Nanobody design against a carrier domain-containing protein

The target is a carrier domain-containing protein, and the sequence used here may be just one domain of it. Its binding site spans helices and loops, mixing acidic side chains with hydrophobic ones.

Target sequence: MSEQDVADRMVQLLSDLLELAPEDIDPEVPLSAYGIDSVTSTWLAGELTSWCGIPLERELLLGRPSVVEAAEDVMEVVRRQPERNRV

Starting nanobody: QVQLQESGGGLVQPGGSLRLSCSASGSGFMILRSGWYRQALGKQRELVANINIIDKTYYIDSVKGRFTISRDNAKNMVYLQMNSLKPEDTAVYFCNARAASLRSLGDRYDYWGQGTQVTVSS

Modelled complex:
């Protein structure tokens, strides 16, 4: 699992949530630009947790990072896991 | 729930202009897309224009260059500026909003206003 895999998954989740084409989601723009609030950011973190099978903090996306920033943060958690699983 | 209320309709001469407004009220939802539809007497309701959360717009061909959709998110307002009006634009115009519930983000709802009459007379 790579940073690009995480970014691609996030873009798919946002595309589905917001009903936007994937190409309309800029991975370098903060999530707040898409109207993501605390409810939706917590939901996105939960979807990523389920997808990667690694316990991510519920608060991971409360700062409304960009997709790229969030993917970097997720991969930092993945690299620290002693019993890491690949999705 | 979302409640939508249109205003700004009326009687206008060909070539005239009208500005329709749609106010949205309620809480617990995220609006994903807003739009205007119209229904002429004896016809089916048809899309006129819509606008999404990144301000991408769509117009049917018959109104391109004459109509402009816009929104003011802070005021929960959507507008349709209608210029160069023609008799064939005569219809009831309905505001529409497609929304996700903040209680269940997989749930989608379409909300409609009551409609406002636009009449372009000879």
């Amino acid at each position: 699992m790579s940073e690009q895999d995480v970014a691609d998954r996030m873009v798919q989740l946002l595309s589905d949530l917001l009903e936007l084409a994937p190409e309309d989601i800029d991975p370098e723009v903060p999530l707040s630009a898409y109207g993501i609030d605390s409810v939706t950011s917590t939901w996105l973190a939960g979807e990523l947790t389920s997808w990667c099978g690694i316990p991510l903090e519920r608060e991971l996306l409360l700062g409304r990072p960009s997709v790229v920033e969030a993917a970097e943060d997720v991969m930092e958690v993945v690299r620290r896991q002693p019993e890491r699983n690949r999705v | 729930q979302v409640q939508l209320q249109e205003s700004g309709g009326g009687l206008v001469q060909p070539g005239g202009s009208l500005r329709l407004s749609c106010s949205a009220s309620g809480s617990g939802f995220m609006i994903l897309r807003s739009g205007w539809y119209r229904q002429a007497l004896g016809k089916q309701r048809e899309l006129v224009a819509n606008i999404n959360i990144i301000d991408k717009t769509y117009y049917i061909d018959s109104v391109k260059g004459r109509f402009t959709i816009s929104r003011d998110n802070a005021k929960n307002m959507v507008y349709l500026q209608m210029n160069s009006l023609k008799p064939e634009d005569t219809a009831v115009y309905f505001c529409n909003a497609r929304a996700a519930s903040l209680r269940s983000l997989g749930d989608r709802y379409d909300y409609w206003g009551q409609g406002t009459q636009v009449t372009v007379s000879s």

Nothing here is measured: all structures and effects on binding are model predictions. Residues are numbered sequentially along each chain, not by an antibody scheme. Every mutation is in the nanobody, and each variant is built on and compared with the best design so far, initially the starting sequence.

Changing arginine 98 to asparagine in CDR3 ranks far worse. The arginine lies against target Glu19 and forms a salt bridge with it, whereas the variant has no reliable pose. Asparagine probably lacks both the reach and the charge for this pairing.

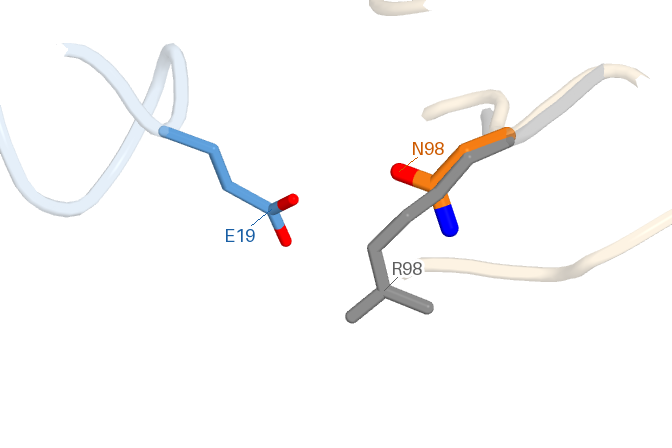
Arginine 98 to asparagine, overlaid on the earlier pose near target Glu19, with the old side chain gray, the new one orange and target residues blue. Dashes in these pictures mark polar contacts in a single prediction; some don't hold up in repeat predictions, and the text doesn't count them.

Leucine 105 to methionine, also in CDR3, leaves the ranking about level and is not kept. Both side chains rest on target Leu17, Thr40 and Trp43, so this largely hydrophobic patch seems to accept either.

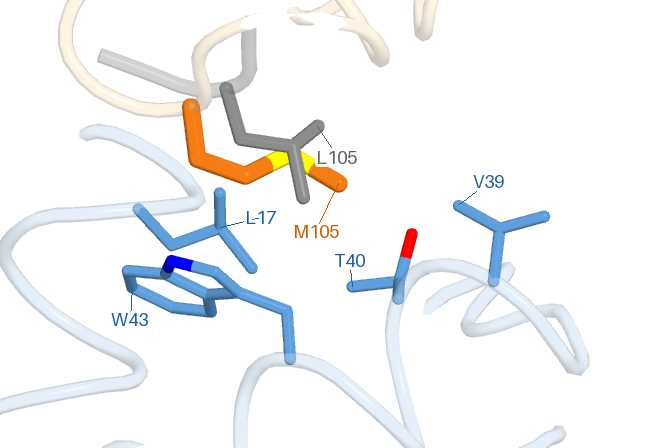
Leucine 105 to methionine, with target Leu17, Val39, Thr40 and Trp43.

With leucine 32 mutated to proline in CDR1, the design is inferior by the score. Proline keeps the contacts with target Leu18 and Glu19, but others shift. Binder Met30 reaches target Leu17, and binder Leu102 gains target Thr40 and a backbone hydrogen bond to target Trp43, while binder Leu105 loses Thr40. The contacts do not explain the decline, though proline may strain the loop.

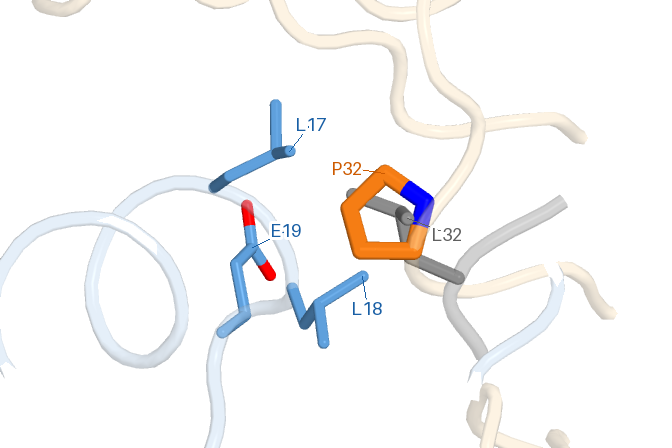
Leucine 32 to proline, with target Leu17, Leu18 and Glu19.

Pairing serine 104 to asparagine with arginine 108 to lysine in CDR3 ranks better, and this becomes the best design so far. Position 104 has no lasting target contact either way. Lysine keeps arginine's hydrogen bonds to the backbone of target Asp16 and Leu17 and its salt bridge with Glu19, and also packs against that glutamate. Binder Met30 gains contacts with target Leu18 and Gly35. The fit may be closer, but neither mutation can be credited alone.

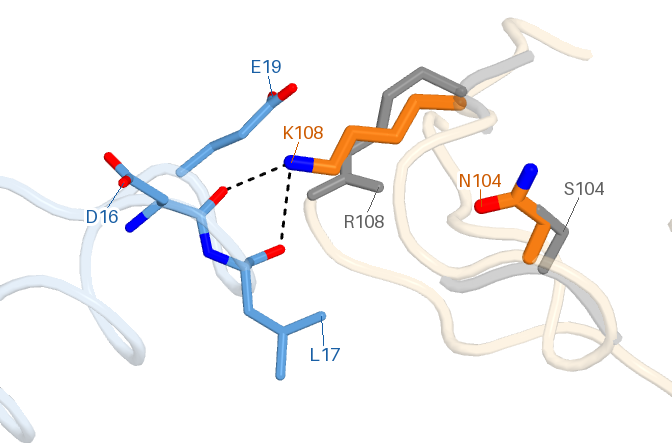
Arginine 108 to lysine and serine 104 to asparagine, with target Asp16, Leu17 and Glu19.

Lysine 108 to phenylalanine is far inferior by the score, and the model cannot place the variant with confidence. An aromatic ring cannot donate lysine's hydrogen bonds to the target backbone or complement Glu19, which plausibly accounts for the drop.

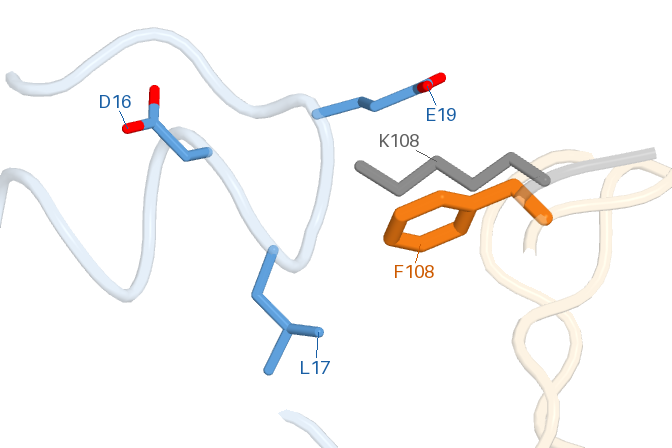
Lysine 108 to phenylalanine, overlaid on the earlier pose near target Asp16, Leu17 and Glu19.

A variant combining isoleucine 54 to proline in CDR2 with leucine 105 to isoleucine ranks far worse. The original isoleucine contacts target Leu20, Asp24 and Tyr34, and the leucine contacts target Leu17, Thr40 and Trp43. No dependable pose remains. Proline could distort CDR2, or branching near the backbone could spoil the fit at 105; the two effects cannot be separated.

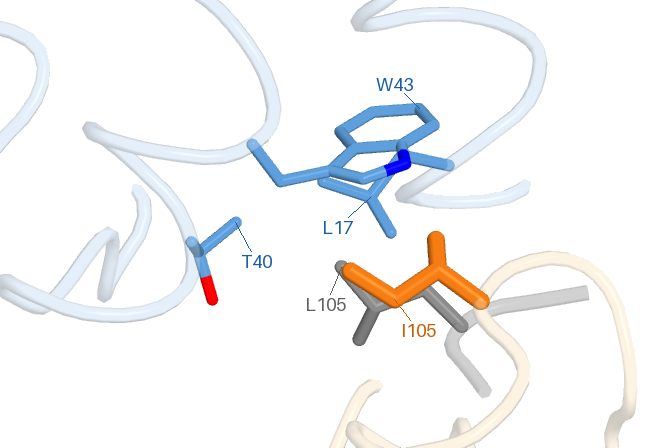
Leucine 105 to isoleucine, with target Leu17, Thr40 and Trp43.

Mutating lysine 108 to isoleucine also ranks far worse, with an uncertain pose. Isoleucine is smaller than phenylalanine but equally unable to hydrogen-bond to the backbone of target Asp16 and Leu17, suggesting that ring bulk is not the only problem.

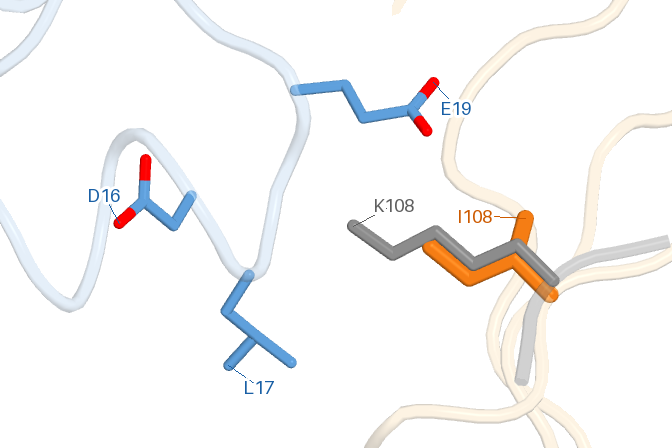
Lysine 108 to isoleucine, overlaid on the earlier pose near target Asp16, Leu17 and Glu19.

Methionine 30 to arginine in CDR1, together with isoleucine 53 to valine in CDR2, gives a far inferior score. Methionine packs against target Leu18, Gly35, Ile36 and Thr40, and arginine trades this for hydrogen bonds to the backbone of Tyr34 and Gly35. Valine retains target Leu20 but loses Leu18 and Tyr34, and binder Leu102 leaves target Val39. The new polar bonds apparently do not make up for the lost packing.

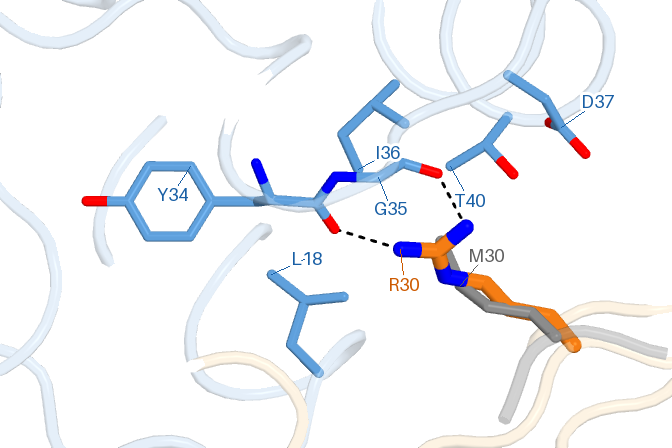
Methionine 30 to arginine, with target Leu18, Tyr34, Gly35, Ile36, Asp37 and Thr40.

On its own, isoleucine 53 to valine ranks about the same and is not carried forward. The shorter side chain again touches only target Leu20, giving up Leu18 and Tyr34 at no evident cost. This points to Arg30, alone or in combination, as the source of the preceding drop.

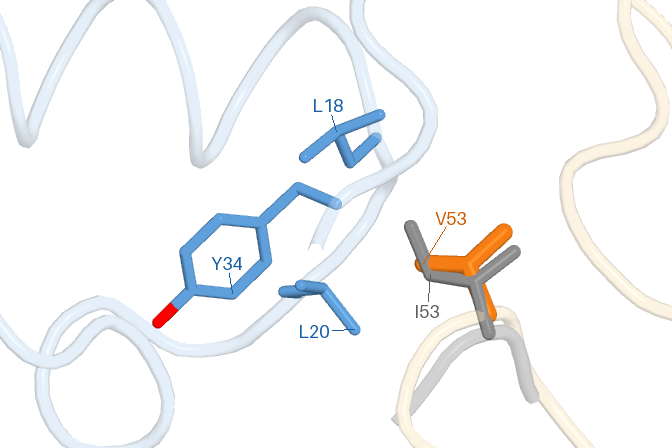
Isoleucine 53 to valine, with target Leu18, Leu20 and Tyr34.

The score is far inferior for arginine 98 to glycine plus leucine 105 to glutamate, and no pose is convincing. Glycine removes the salt bridge to target Glu19, while glutamate brings a charge to the patch of target Leu17, Thr40 and Trp43. Either could be responsible, although the earlier asparagine variant suggests that losing Arg98 may be enough.

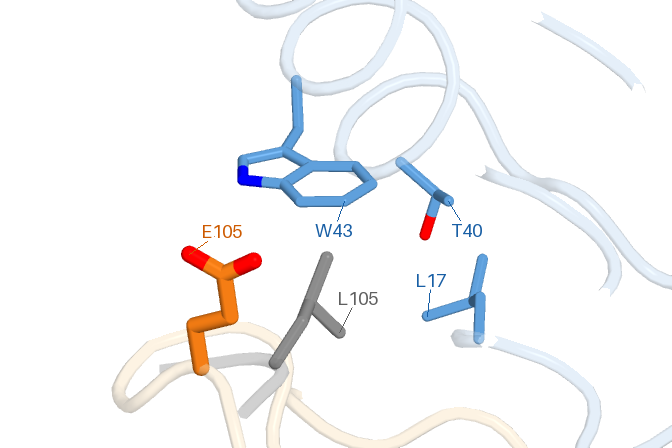
Leucine 105 to glutamate, with target Leu17, Thr40 and Trp43.

Arginine 33 to leucine in CDR1 makes no real difference to the ranking, so arginine stays. Its salt bridge with target Glu19 disappears, leucine finds no stable partner, and binder Leu102 loses target Val39. This bridge seems dispensable, perhaps because binder Arg98 and Lys108 already pair with the same glutamate.

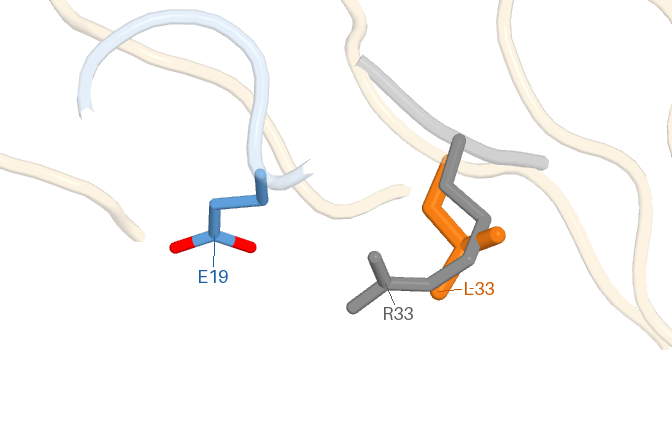
Arginine 33 to leucine, with target Glu19.

Alanine 100 to leucine in CDR3 is superior by the score and joins the best design so far. Alanine has no consistent target contact, but leucine reaches target Leu17, which binder Leu105 now ceases to touch. The larger side chain probably covers this hydrophobic spot more effectively.

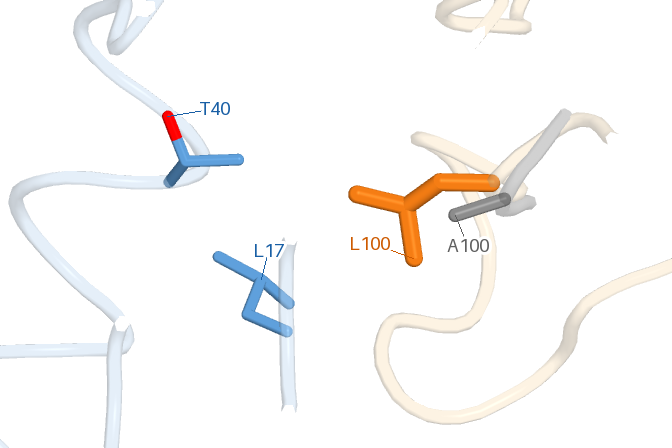
Alanine 100 to leucine, with target Leu17 and Thr40.

Combining methionine 30 to arginine with lysine 108 to arginine ranks worse. Arg30 contacts target Gly35 and hydrogen-bonds to its backbone, but loses methionine's contact with Leu18. Arg108 preserves the backbone hydrogen bonds and the salt bridge, yet lacks lysine's packing on target Leu17 and Glu19. Both positions shed nonpolar contact, so either may contribute.

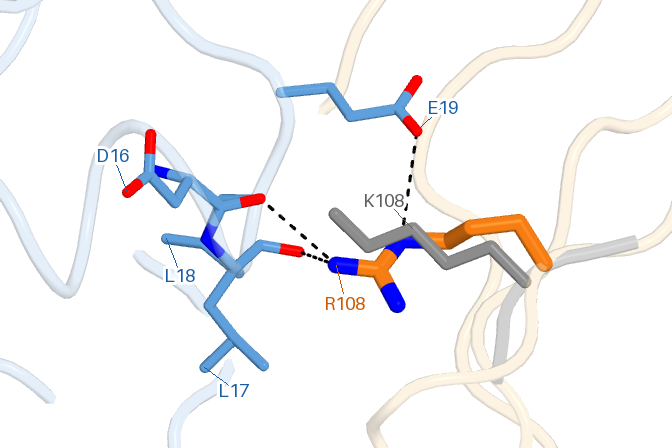
Lysine 108 to arginine, with target Asp16, Leu17, Leu18 and Glu19.

Lysine 108 to tryptophan ranks far worse and leaves the pose unresolved. Lysine's slim chain lies along target Leu17 and Glu19 while bonding to the backbone of Asp16 and Leu17. A bulky, uncharged indole is unlikely to reproduce that arrangement.

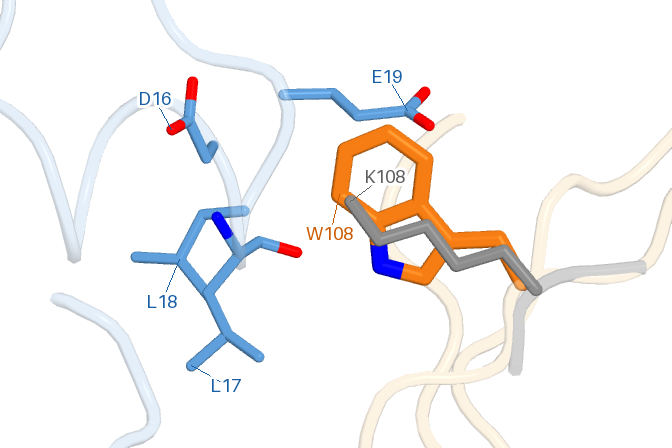
Lysine 108 to tryptophan, overlaid on the earlier pose near target Asp16, Leu17, Leu18 and Glu19.

Isoleucine 54 to phenylalanine with leucine 100 to aspartate is far inferior by the score, again without a trustworthy pose. The ring may crowd target Leu20, Asp24 and Tyr34, where isoleucine sits. Aspartate, meanwhile, replaces the hydrophobic contact on target Leu17 with a negative charge near an acidic surface. Their separate effects are unknown.

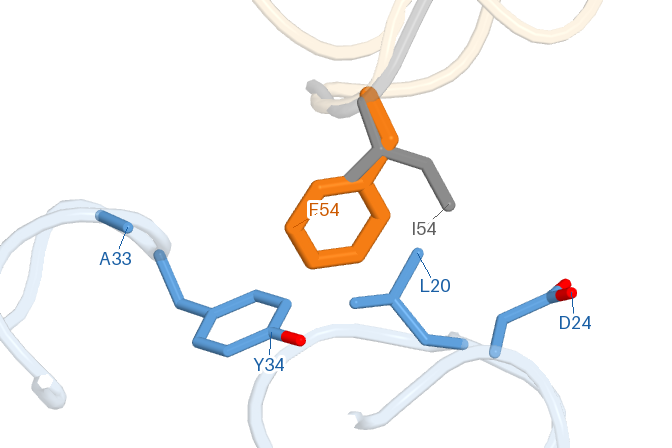
Isoleucine 54 to phenylalanine, overlaid on the earlier pose near target Leu20, Asp24, Ala33 and Tyr34.

When lysine 56 is changed to asparagine in CDR2, the design ranks far worse. The salt bridge with target Asp24 becomes a neutral hydrogen bond. Since the contact survives, the positive charge itself appears to matter.

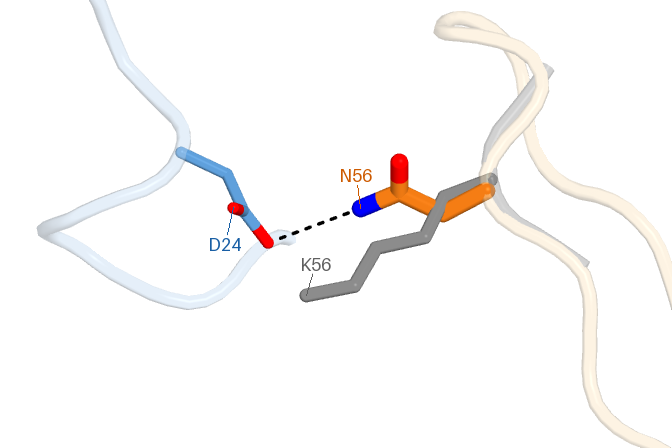
Lysine 56 to asparagine, with target Asp24.

Isoleucine 53 to alanine ranks worse. Contacts with target Leu18, Leu20 and Tyr34 all vanish, and binder Met30 also loses Leu18. Valine, which still reaches Leu20, is tolerated, so this position seems to need some minimum of hydrophobic bulk.

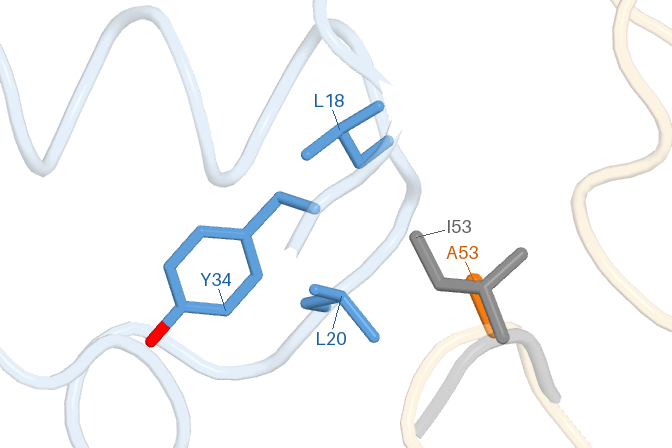
Isoleucine 53 to alanine, with target Leu18, Leu20 and Tyr34.

Glycine 106 to proline in CDR3 proves superior by the score and is adopted into the best design so far. Glycine makes no steady contact, whereas proline lies against target Trp43. Proline rings pack well on aromatic faces, and this one may also stiffen the loop. The gain comes despite binder Lys108 losing its salt bridge with target Glu19, suggesting that this lysine's hydrogen bonding and packing count for more.

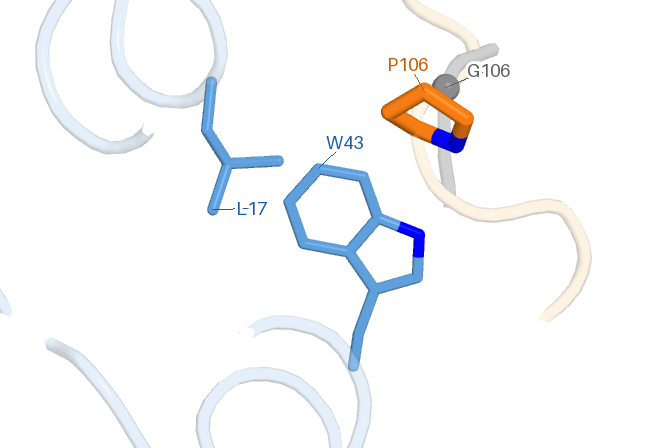
Glycine 106 to proline, with target Leu17 and Trp43.

Isoleucine 53 to aspartate alongside lysine 56 to glycine ranks far worse, with no well-defined pose. Aspartate puts a charge where isoleucine meets target Leu18, Leu20 and Tyr34, and glycine removes the salt bridge to target Asp24. Both positions are sensitive in single variants, so both mutations may play a part.

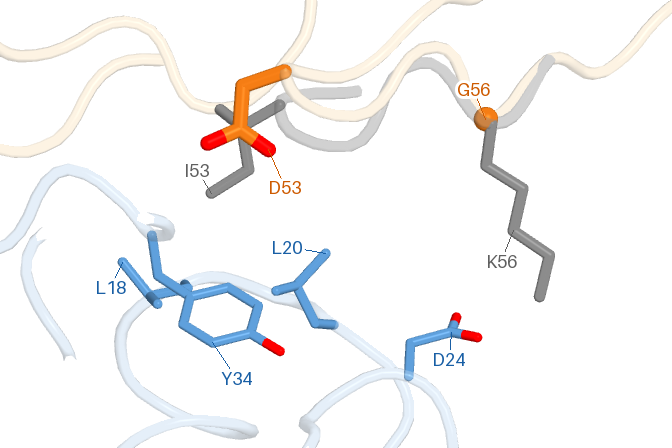
Isoleucine 53 to aspartate and lysine 56 to glycine, overlaid on the earlier pose near target Leu18, Leu20, Asp24 and Tyr34.

The best design overall carries four CDR3 mutations: alanine 100 to leucine, serine 104 to asparagine, glycine 106 to proline and arginine 108 to lysine. It ranks far better than the starting nanobody, and its interface is predicted with confidence.

Final nanobody: QVQLQESGGGLVQPGGSLRLSCSASGSGFMILRSGWYRQALGKQRELVANINIIDKTYYIDSVKGRFTISRDNAKNMVYLQMNSLKPEDTAVYFCNARALSLRNLPDKYDYWGQGTQVTVSS

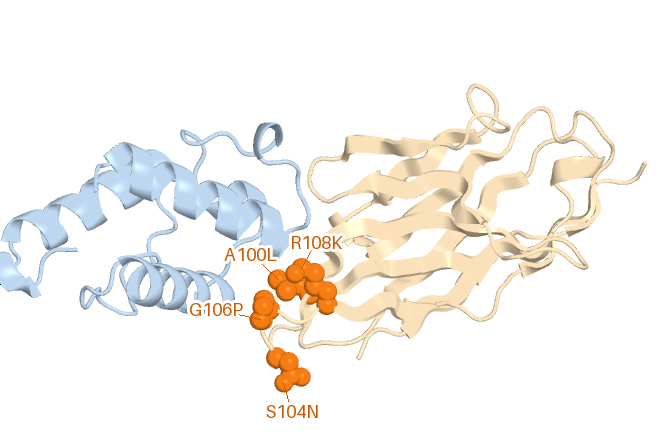
The final complex, with the target pale blue, the binder pale orange and side chains that differ from the start as orange spheres.

Against this target, the predictions favor positive charges at the acidic residues, chiefly binder Arg98 at target Glu19 and binder Lys56 at target Asp24. The bridge from binder Arg33 appears optional. Position 108 favors a long, basic hydrogen-bond donor, lysine in the final design, directed at the backbone of target Asp16.

Around these, the predictions favor nonpolar packing: binder Met30 and Leu32 on target Leu18, isoleucine or valine at 53 and isoleucine at 54 on target Leu20, and binder Leu100 on target Leu17. Target Trp43 is well served by leucine or methionine at 105 and proline at 106. The changes to avoid are removing the charge at 56 or 98, hydrophobic residues at 108, proline at 32 and alanine at 53. Charged residues at the nonpolar positions also look unfavorable, though that evidence comes only from paired mutations.